# Designing a minibinder for a DUF4365 domain

How can a helix grip a surface rich in polar and charged side chains? Burying such groups costs them their water, so a binder must supply replacement partners while covering the nonpolar patches between them. That is the problem on this DUF4365 domain-containing protein from Alphaproteobacteria. All structures and outcomes here are model predictions, untested by experiment.

Target sequence: MPDSLLSTNDREEDLSRAYVQAIAAMAGYQTAEFKPDRDGTDIQIRAGGSMRPSLDIQLKATINLGESKDGKFSYALKRRNYDLLREPTLVPNILVLLALPSDRVEWLTVAPEQLVIRRCAYWASLKGLPESANKETVTMYLDDEKRFDVESLKALMEQARSGAVG

Starting 84-residue binder: GFTKRERRYLKEIIKLLEKLYKEAEENGETEKAERYRKEILRLLKLILEEVEDNEDFFAVSRVVRYVERKLYKDALEYAKEKFG

Here is the predicted structure of the unmutated complex.
Amino acid sequence: MPDSLLSTNDREEDLSRAYVQAIAAMAGYQTAEFKPDRDGTDIQIRAGGSMRPSLDIQLKATINLGESKDGKFSYALKRRNYDLLREPTLVPNILVLLALPSDRVEWLTVAPEQLVIRRCAYWASLKGLPESANKETVTMYLDDEKRFDVESLKALMEQARSGAVG
Amino acid sequence: GFTKRERRYLKEIIKLLEKLYKEAEENGETEKAERYRKEILRLLKLILEEVEDNEDFFAVSRVVRYVERKLYKDALEYAKEKFG
Repeated sequence: MPDSLLSTNDREEDLSRAYVQAIAAMAGYQTAEFKPDRDGTDIQIRAGGSMRPSLDIQLKATINLGESKDGKFSYALKRRNYDLLREPTLVPNILVLLALPSDRVEWLTVAPEQLVIRRCAYWASLKGLPESANKETVTMYLDDEKRFDVESLKALMEQARSGAVG
Repeated sequence: GFTKRERRYLKEIIKLLEKLYKEAEENGETEKAERYRKEILRLLKLILEEVEDNEDFFAVSRVVRYVERKLYKDALEYAKEKFG
């Protein structure tokens, strides 16, 4: 009987969560994690300072993010998640998508000087996008320059502080 | 912890959630249900703007998400358990 309890898909999801937690920790922000359930938000991040802004994040991971075309990746998002992310909300709501290599052995590398999660995550806001007629999945797009890193998270919180995320 | 004013808002929110859940279950998405929903979100926003404790903030935010997604049974149950 194998001793691993997590499926490959579960490991993809948990690695995306670890990625975002590492970025939030380096930014010095507080987080709350949620059970995968009906509200569609996996992590909330809160900054300090004036207004103490926050950001709701839906996490995704994929081994199948193809090449960027005209500066954008395309990603097939479940219709339910598209519907949730396109609506205006009191707390800004974004998608964070971790791109993983197809080979699981490449996902995490540890050496004396580094811990590396391959490859990186991208973020997108779908707020205000039109309703889709598609029944199962909706193609959405991510800017290949909008990597989810400490600098981007800090910039997003500055936008949230001013009410301008989107 | 919540202030006295915030506790008063939370009590009102729970009362409104009971009315909203009942209205939505019986009659669907009526104008009356939408009025309850808007008032609940207004009160929740006032709390979010003031609350300093992170754990409290995250708990209130969860009610906001349930109400925004029209998951009124979940919103009511969580609010009563957490703030009731």

Every mutation is in the binder. Each design is compared with the parent sequence, the best so far, and its mutations are dropped unless it improves on that parent.

## Methionine in place of Leu48, alanine in place of Val64

Leu48 grazes target Val91, and Val64 rests on target Leu90. True or false: these mutations change predicted binding very little.

False; predicted binding improves, and both are kept. Met48 reaches Leu90 while Ala64 largely withdraws. Flexible methionine may cover this leucine better, though the two mutations cannot be judged separately.

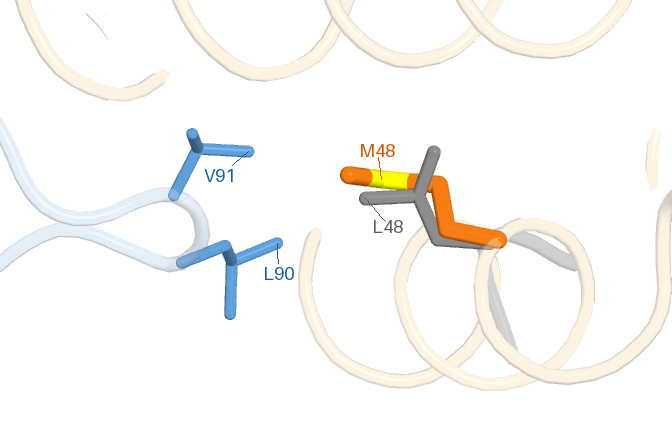
Methionine in place of Leu48 near target Leu90 and Val91, with the old side chain gray, the new one orange and the target blue. Each close-up shows one of several predicted models, with close polar atoms joined by dashes; the description keeps to bonds found in a majority of the models.

## Threonine in place of Asn54, phenylalanine in place of Ser61

Asn54 touches target Gln30 and hydrogen-bonds to target Arg46; Ser61 bonds to target Gln44. Does this pair tend to improve or spoil predicted binding?

It spoils it badly, leaving no reliable pose. A phenyl ring cannot replace serine's hydrogen bond and may crowd the interface.

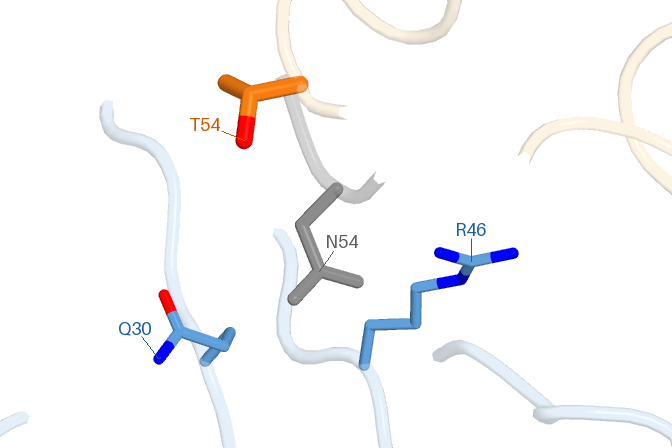
Threonine in place of Asn54, overlaid on the parent pose by target Gln30 and Arg46.

## Tyrosine in place of Phe57, isoleucine in place of Arg62

Phe57 lies against target Arg46 and Ser54, and Arg62 against target Phe34. Do these mutations favour or disfavour binding?

They disfavour it in the model. Both positions keep their contacts, and Tyr57 adds a hydrogen bond to target Ser54, so the contacts do not explain the decline.

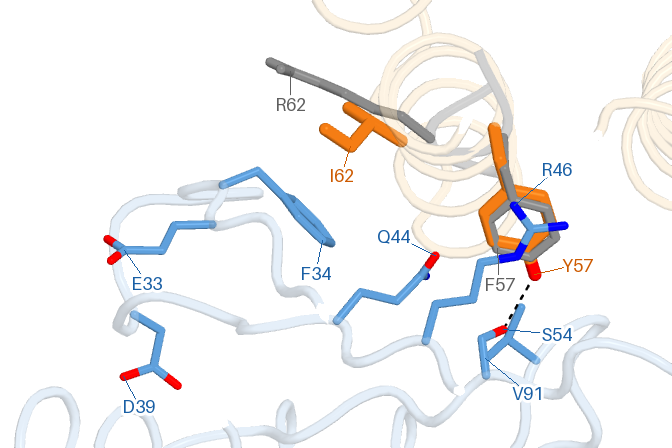
Tyrosine in place of Phe57 and isoleucine in place of Arg62, with target Phe34, Arg46 and Ser54.

## Lysine in place of Arg5, tyrosine in place of Phe57, isoleucine in place of Phe58

Arg5 has no lasting target contact, Phe57 meets target Arg46 and Ser54, and Phe58 spans target Gln30, Thr31, Ala32, Gln44 and Arg46. Does this design make the association less stable?

Yes, it is predicted to be much less stable. Tyr57 again bonds to target Ser54, but Ile58 reaches only Ala32 and Phe34. Losing the broad ring probably leaves the strands poorly covered.

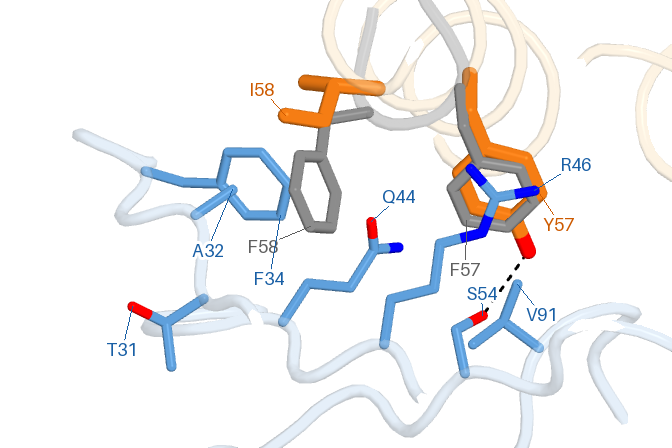
Isoleucine in place of Phe58 and tyrosine in place of Phe57, with target Ala32, Phe34, Arg46 and Ser54.

## Isoleucine in place of Asn54, lysine in place of Arg69

Asn54 bonds to target Arg46, and Arg69 touches target Leu84. Is predicted binding lower or higher afterwards?

Much lower. Lys69 gains a salt bridge to target Asp42, but Ile54 cannot bond to Arg46, and the backbone of binder Val51 and Glu52 releases it too. Stranding that arginine is the likely cost.

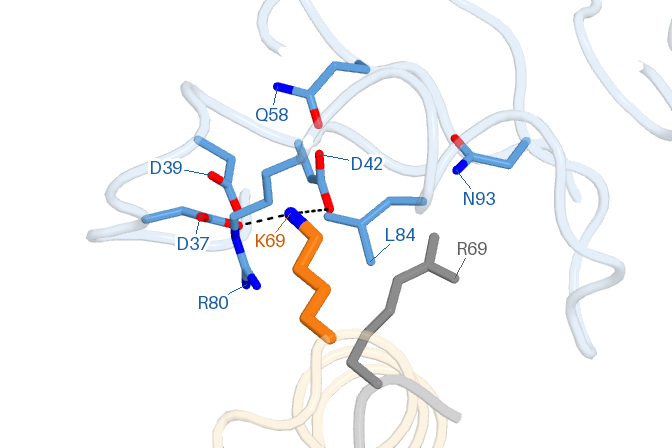
Lysine in place of Arg69, with target Asp42, Arg80 and Leu84.

## Asparagine in place of Arg65, glutamine in place of Asp74

Arg65 touches target Phe34 and forms a salt bridge with target Asp56; Asp74 has no steady partner in this parent. True or false: predicted binding hardly changes.

False; it deteriorates sharply. Asn65 retains only Phe34, probably being too short, as well as uncharged, to serve Asp56.

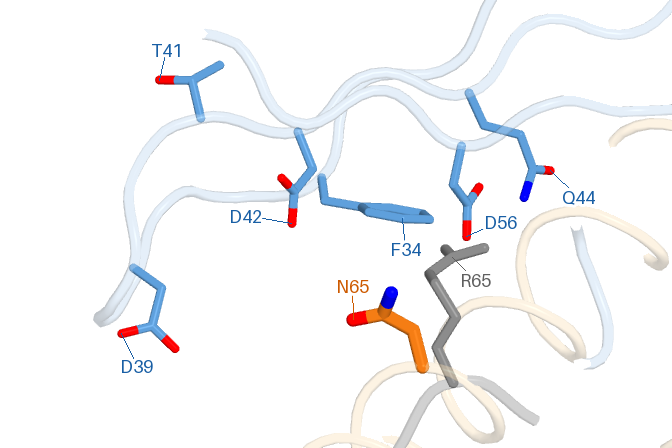
Asparagine in place of Arg65, with target Phe34 and Asp56.

## Threonine in place of Leu41, isoleucine in place of Phe57

Leu41 brushes target Leu90, and Phe57 covers target Arg46 and Ser54. Should we expect these mutations to improve or spoil binding?

We should expect them to spoil it severely, as no convincing complex forms. Isoleucine lacks a flat face to lay against arginine, and threonine may also weaken the binder's own packing.

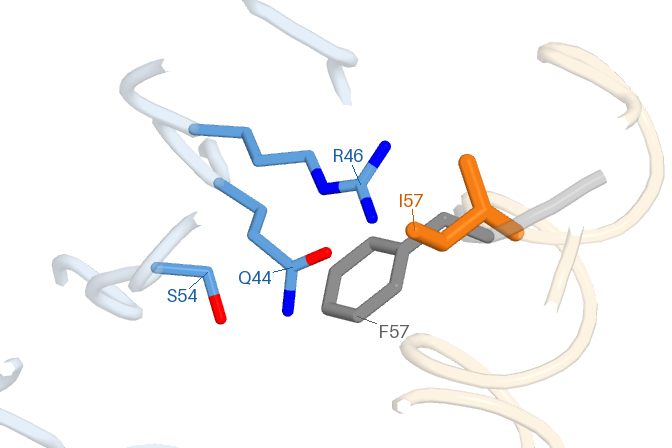
Isoleucine in place of Phe57, overlaid on the parent pose by target Arg46 and Ser54.

## Tyrosine in place of both Arg62 and Glu68

Arg62 touches target Phe34. Glu68 rests on target Thr89 and hydrogen-bonds to the backbone of target Leu90. Is binding favoured or disfavoured?

The model strongly disfavours it and settles on no pose. Losing glutamate's backbone bond is one plausible cause, though either tyrosine could be responsible.

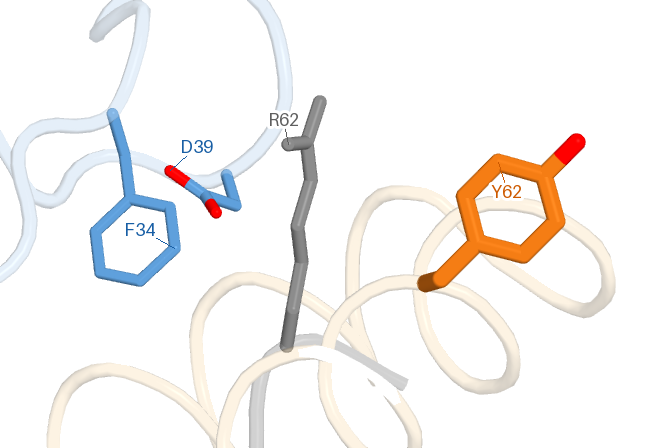
Tyrosine in place of Arg62, overlaid on the parent pose by target Phe34 and Asp39.

## Serine in place of Asn54, glutamine in place of Gly84

Asn54 touches target Gln30 and bonds to target Arg46, while Gly84 has no steady contact. Does the association become less stable?

No, it is predicted to become more stable, and both mutations join the parent sequence. Binder Ser54 hydrogen-bonds to both Gln30 and Arg46. Since Gln84 gains no partner, that small hydroxyl group is the likelier contributor.

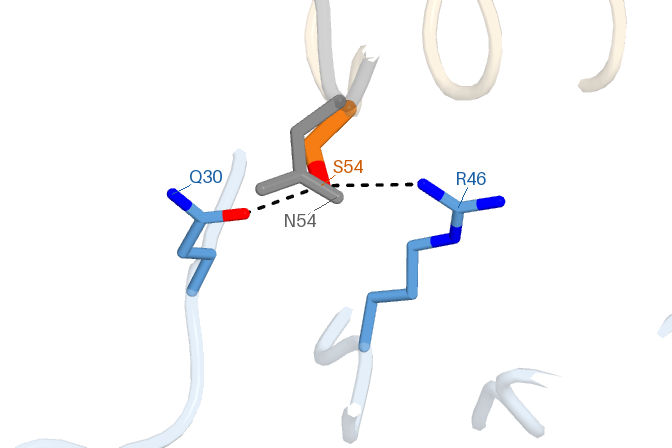
Serine in place of Asn54, with target Gln30 and Arg46.

## Glutamine in place of Lys45, tryptophan in place of Asp74

Lys45 lies on target Leu90, and in this parent Asp74 pairs with target Arg38. Is computed binding lower or higher?

Far lower, with no dependable pose. Glutamine offers the leucine less hydrocarbon, and tryptophan cannot form the salt bridge; either loss may matter.

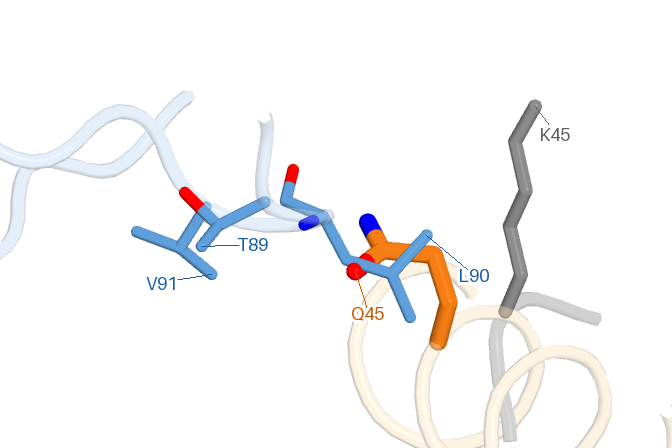
Glutamine in place of Lys45, overlaid on the parent pose by target Leu90.

## Lysine in place of Glu52, glutamate in place of Arg62

Glu52 forms a salt bridge with target Arg52 and a backbone bond to target Arg46; Arg62 touches target Phe34. True or false: these charge reversals leave predicted binding much the same.

False; it deteriorates greatly. The backbone bond and Phe34 contact survive, but the salt bridge goes. Lys52 now faces a like charge, and Glu62 may repel the target's aspartate-rich loop.

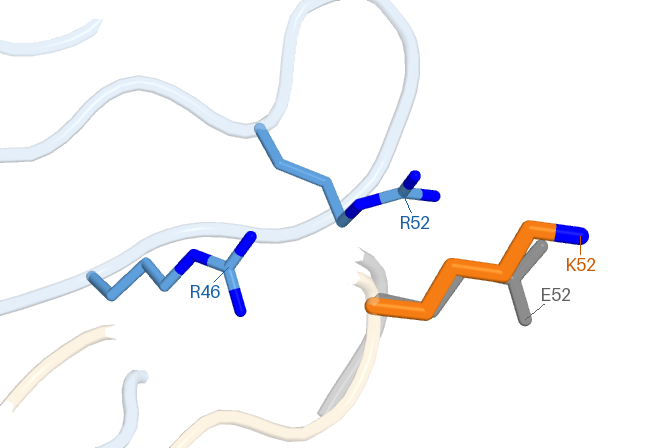
Lysine in place of Glu52, with target Arg46 and Arg52.

## Aspartate in place of Glu52, glutamate in place of Arg62, lysine in place of Arg69

Glu52 holds target Arg46 and Arg52, Arg62 touches target Phe34, and Arg69 contacts target Asp39 and Leu84. Do these mutations tend to improve or spoil modelled binding?

They tend to spoil it. Asp52 keeps its salt bridge and Lys69 pairs with target Asp37 and Asp42. However, residue 52 releases Arg46 and binder Arg65 loses its bridge to target Asp56, which may outweigh the gains.

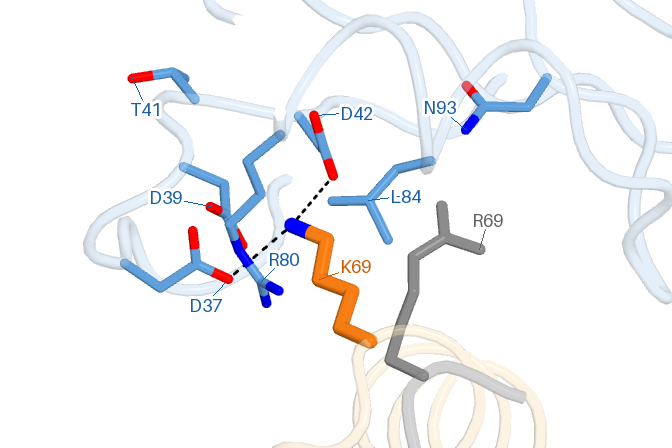
Lysine in place of Arg69, with target Asp37, Asp42, Arg80 and Leu84.

## Histidine in place of Tyr66, aspartate in place of Glu68

Tyr66 leans on target Asp39, and Glu68 bonds to the target Leu90 backbone. Does this pair favour or disfavour binding?

It heavily disfavours predicted binding, and the pose becomes uncertain. Aspartate, one carbon shorter, may not reach that backbone, although histidine could share the blame.

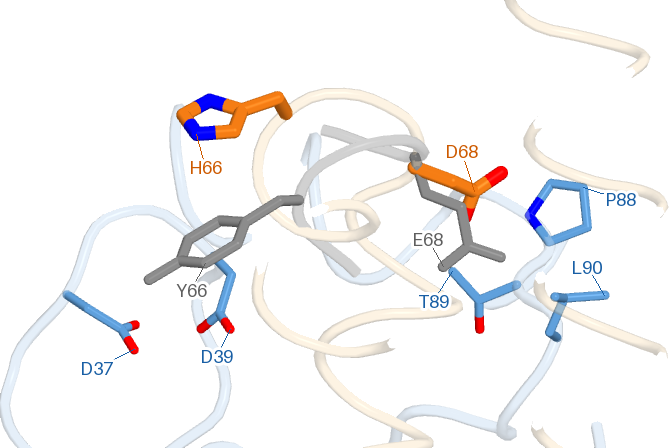
Aspartate in place of Glu68 and histidine in place of Tyr66, overlaid on the parent pose by target Asp39, Thr89 and Leu90.

## Aspartate in place of Glu52, proline in place of Ser54

Glu52 and binder Ser54 both bond to target Arg46, and also to target Arg52 and Gln30, respectively. Is the modelled association less stable after these mutations?

Yes, much less. Asp52 still pairs with Arg52 and Pro54 touches Gln30, but neither bonds to Arg46. Again that arginine appears underserved.

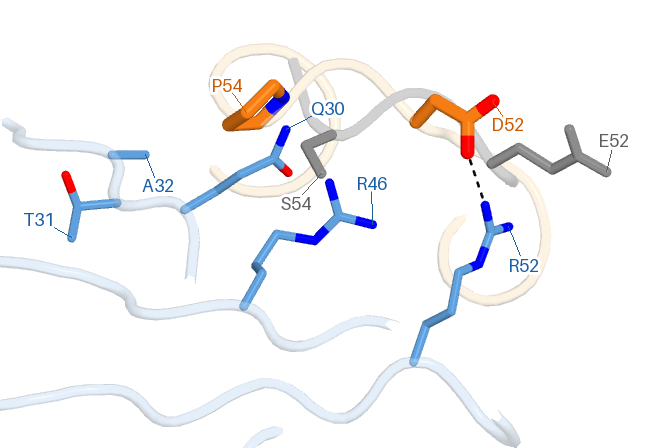
Proline in place of Ser54 and aspartate in place of Glu52, with target Gln30, Arg46 and Arg52.

## Glutamate in place of Lys45, asparagine in place of Phe57, tyrosine in place of Arg65

Lys45 touches target Leu90, Phe57 covers target Arg46, and Arg65 bonds to target Thr41, Asp56 and Val91. Is binding lower or higher?

It is predicted to be far lower, without a credible pose. A ring and a salt bridge disappear together, so no single cause stands out.

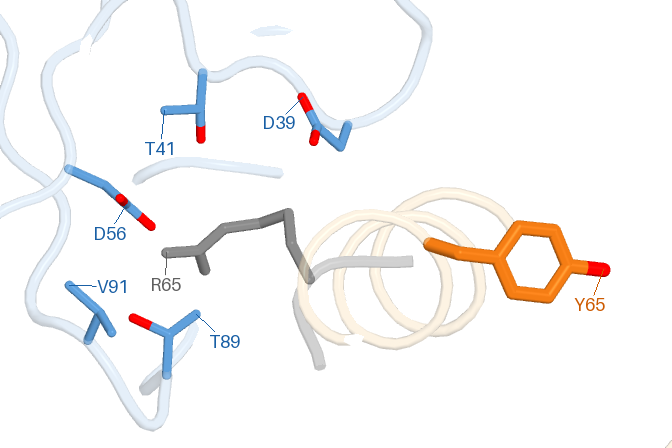
Tyrosine in place of Arg65, overlaid on the parent pose by target Thr41, Asp56 and Val91.

## Alanine in place of Val51, histidine in place of Phe58, valine in place of Ser61

Val51's backbone bonds to target Arg46, Phe58 covers the target strands, and Ser61 bonds to target Gln44. True or false: predicted binding barely moves.

False; it deteriorates steeply, and no pose is trustworthy. Histidine is smaller and more polar than phenylalanine, and valine has no hydroxyl, so the centre of the interface probably suffers twice.

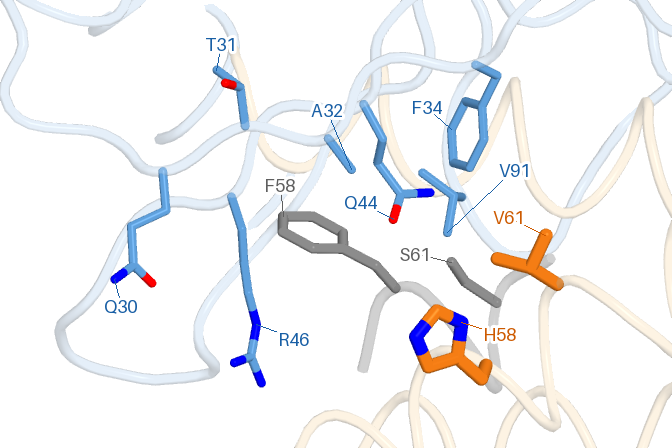
Histidine in place of Phe58 and valine in place of Ser61, overlaid on the parent pose by target Ala32, Gln44 and Arg46.

## Glutamine in place of Arg62, aspartate in place of Glu68

Arg62 touches target Phe34, and Glu68 meets target Thr89 and Leu90. Is this pair expected to improve or spoil binding?

It is expected to spoil it badly. As in the earlier designs replacing Glu68, no firm pose emerges, which casts suspicion on that position without isolating it.

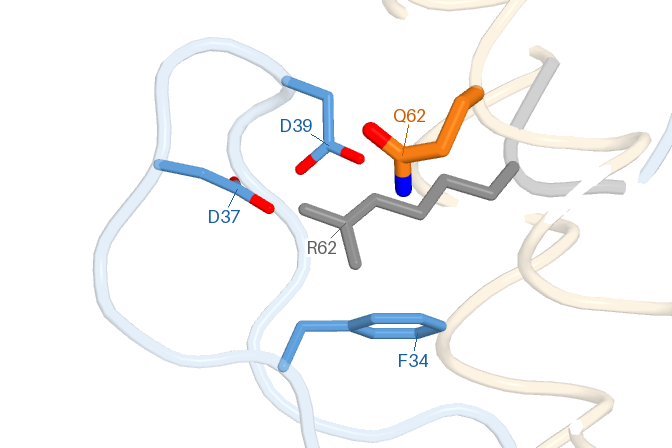
Glutamine in place of Arg62, overlaid on the parent pose by target Phe34, Asp37 and Asp39.

## Serine in place of Ala33, phenylalanine in place of Arg62, glutamine in place of Leu71

Ala33 has no steady contact, Arg62 touches target Phe34, and Leu71 touches target Arg38. Do these mutations favour or disfavour binding?

They favour it in the prediction, and all three are kept. Phe62 spreads across target Ala32, Glu33, Phe34 and Gln44, while Gln71 bonds to the target Pro36 backbone. The pose shifts: binder Tyr66 and Arg69 leave Asp39 for Phe34, and binder Arg65 pairs with Asp42. Fuller burial of Phe34 may explain the gain.

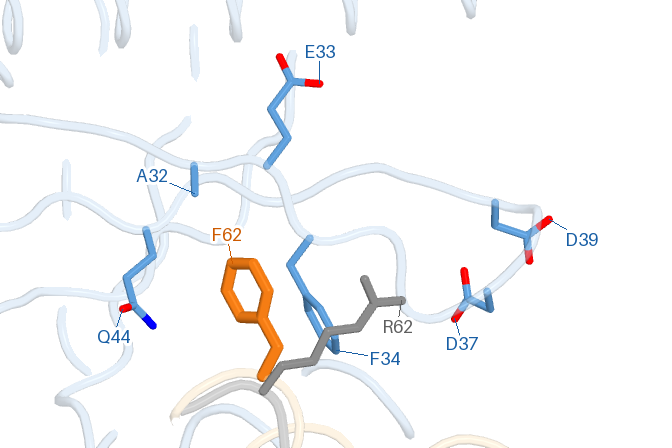
Phenylalanine in place of Arg62, with target Ala32, Glu33, Phe34 and Gln44.

## What this target wants from a binder

The last design is the best overall, with a confidently modelled interface and far better predicted binding than the starting binder.

Final sequence: GFTKRERRYLKEIIKLLEKLYKEAEENGETEKSERYRKEILRLLKLIMEEVEDSEDFFAVSFVARYVERKQYKDALEYAKEKFQ

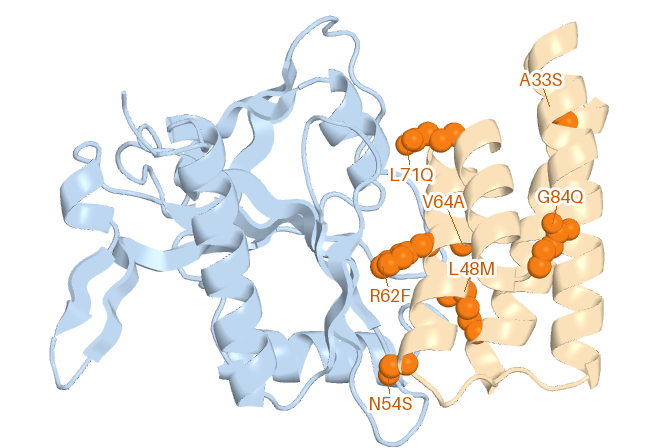
The final complex, with the target pale blue, the binder pale orange and the mutated side chains as orange spheres.

The predictions favor phenylalanines at binder positions 57, 58 and 62, covering the target's strands and Phe34. They favor surrounding target Arg46 with hydrogen bonds from a small polar residue at 54 and the backbone of 51 and 52, with Glu52 also pairing with target Arg52.

Elsewhere, they favor Ser61 for target Gln44 and a long, positive Arg65 for target Asp42 and Asp56. Target Leu90 suits the long hydrocarbon stretches of Lys45 and Met48, with Glu68 reaching its backbone.

The models argue against removing the rings at 57 and 58, placing nonpolar residues at 54 or 61, reversing the charge at 52, and replacing Arg65 or shortening Glu68. Because every design combines mutations, these preferences for individual positions remain inferences.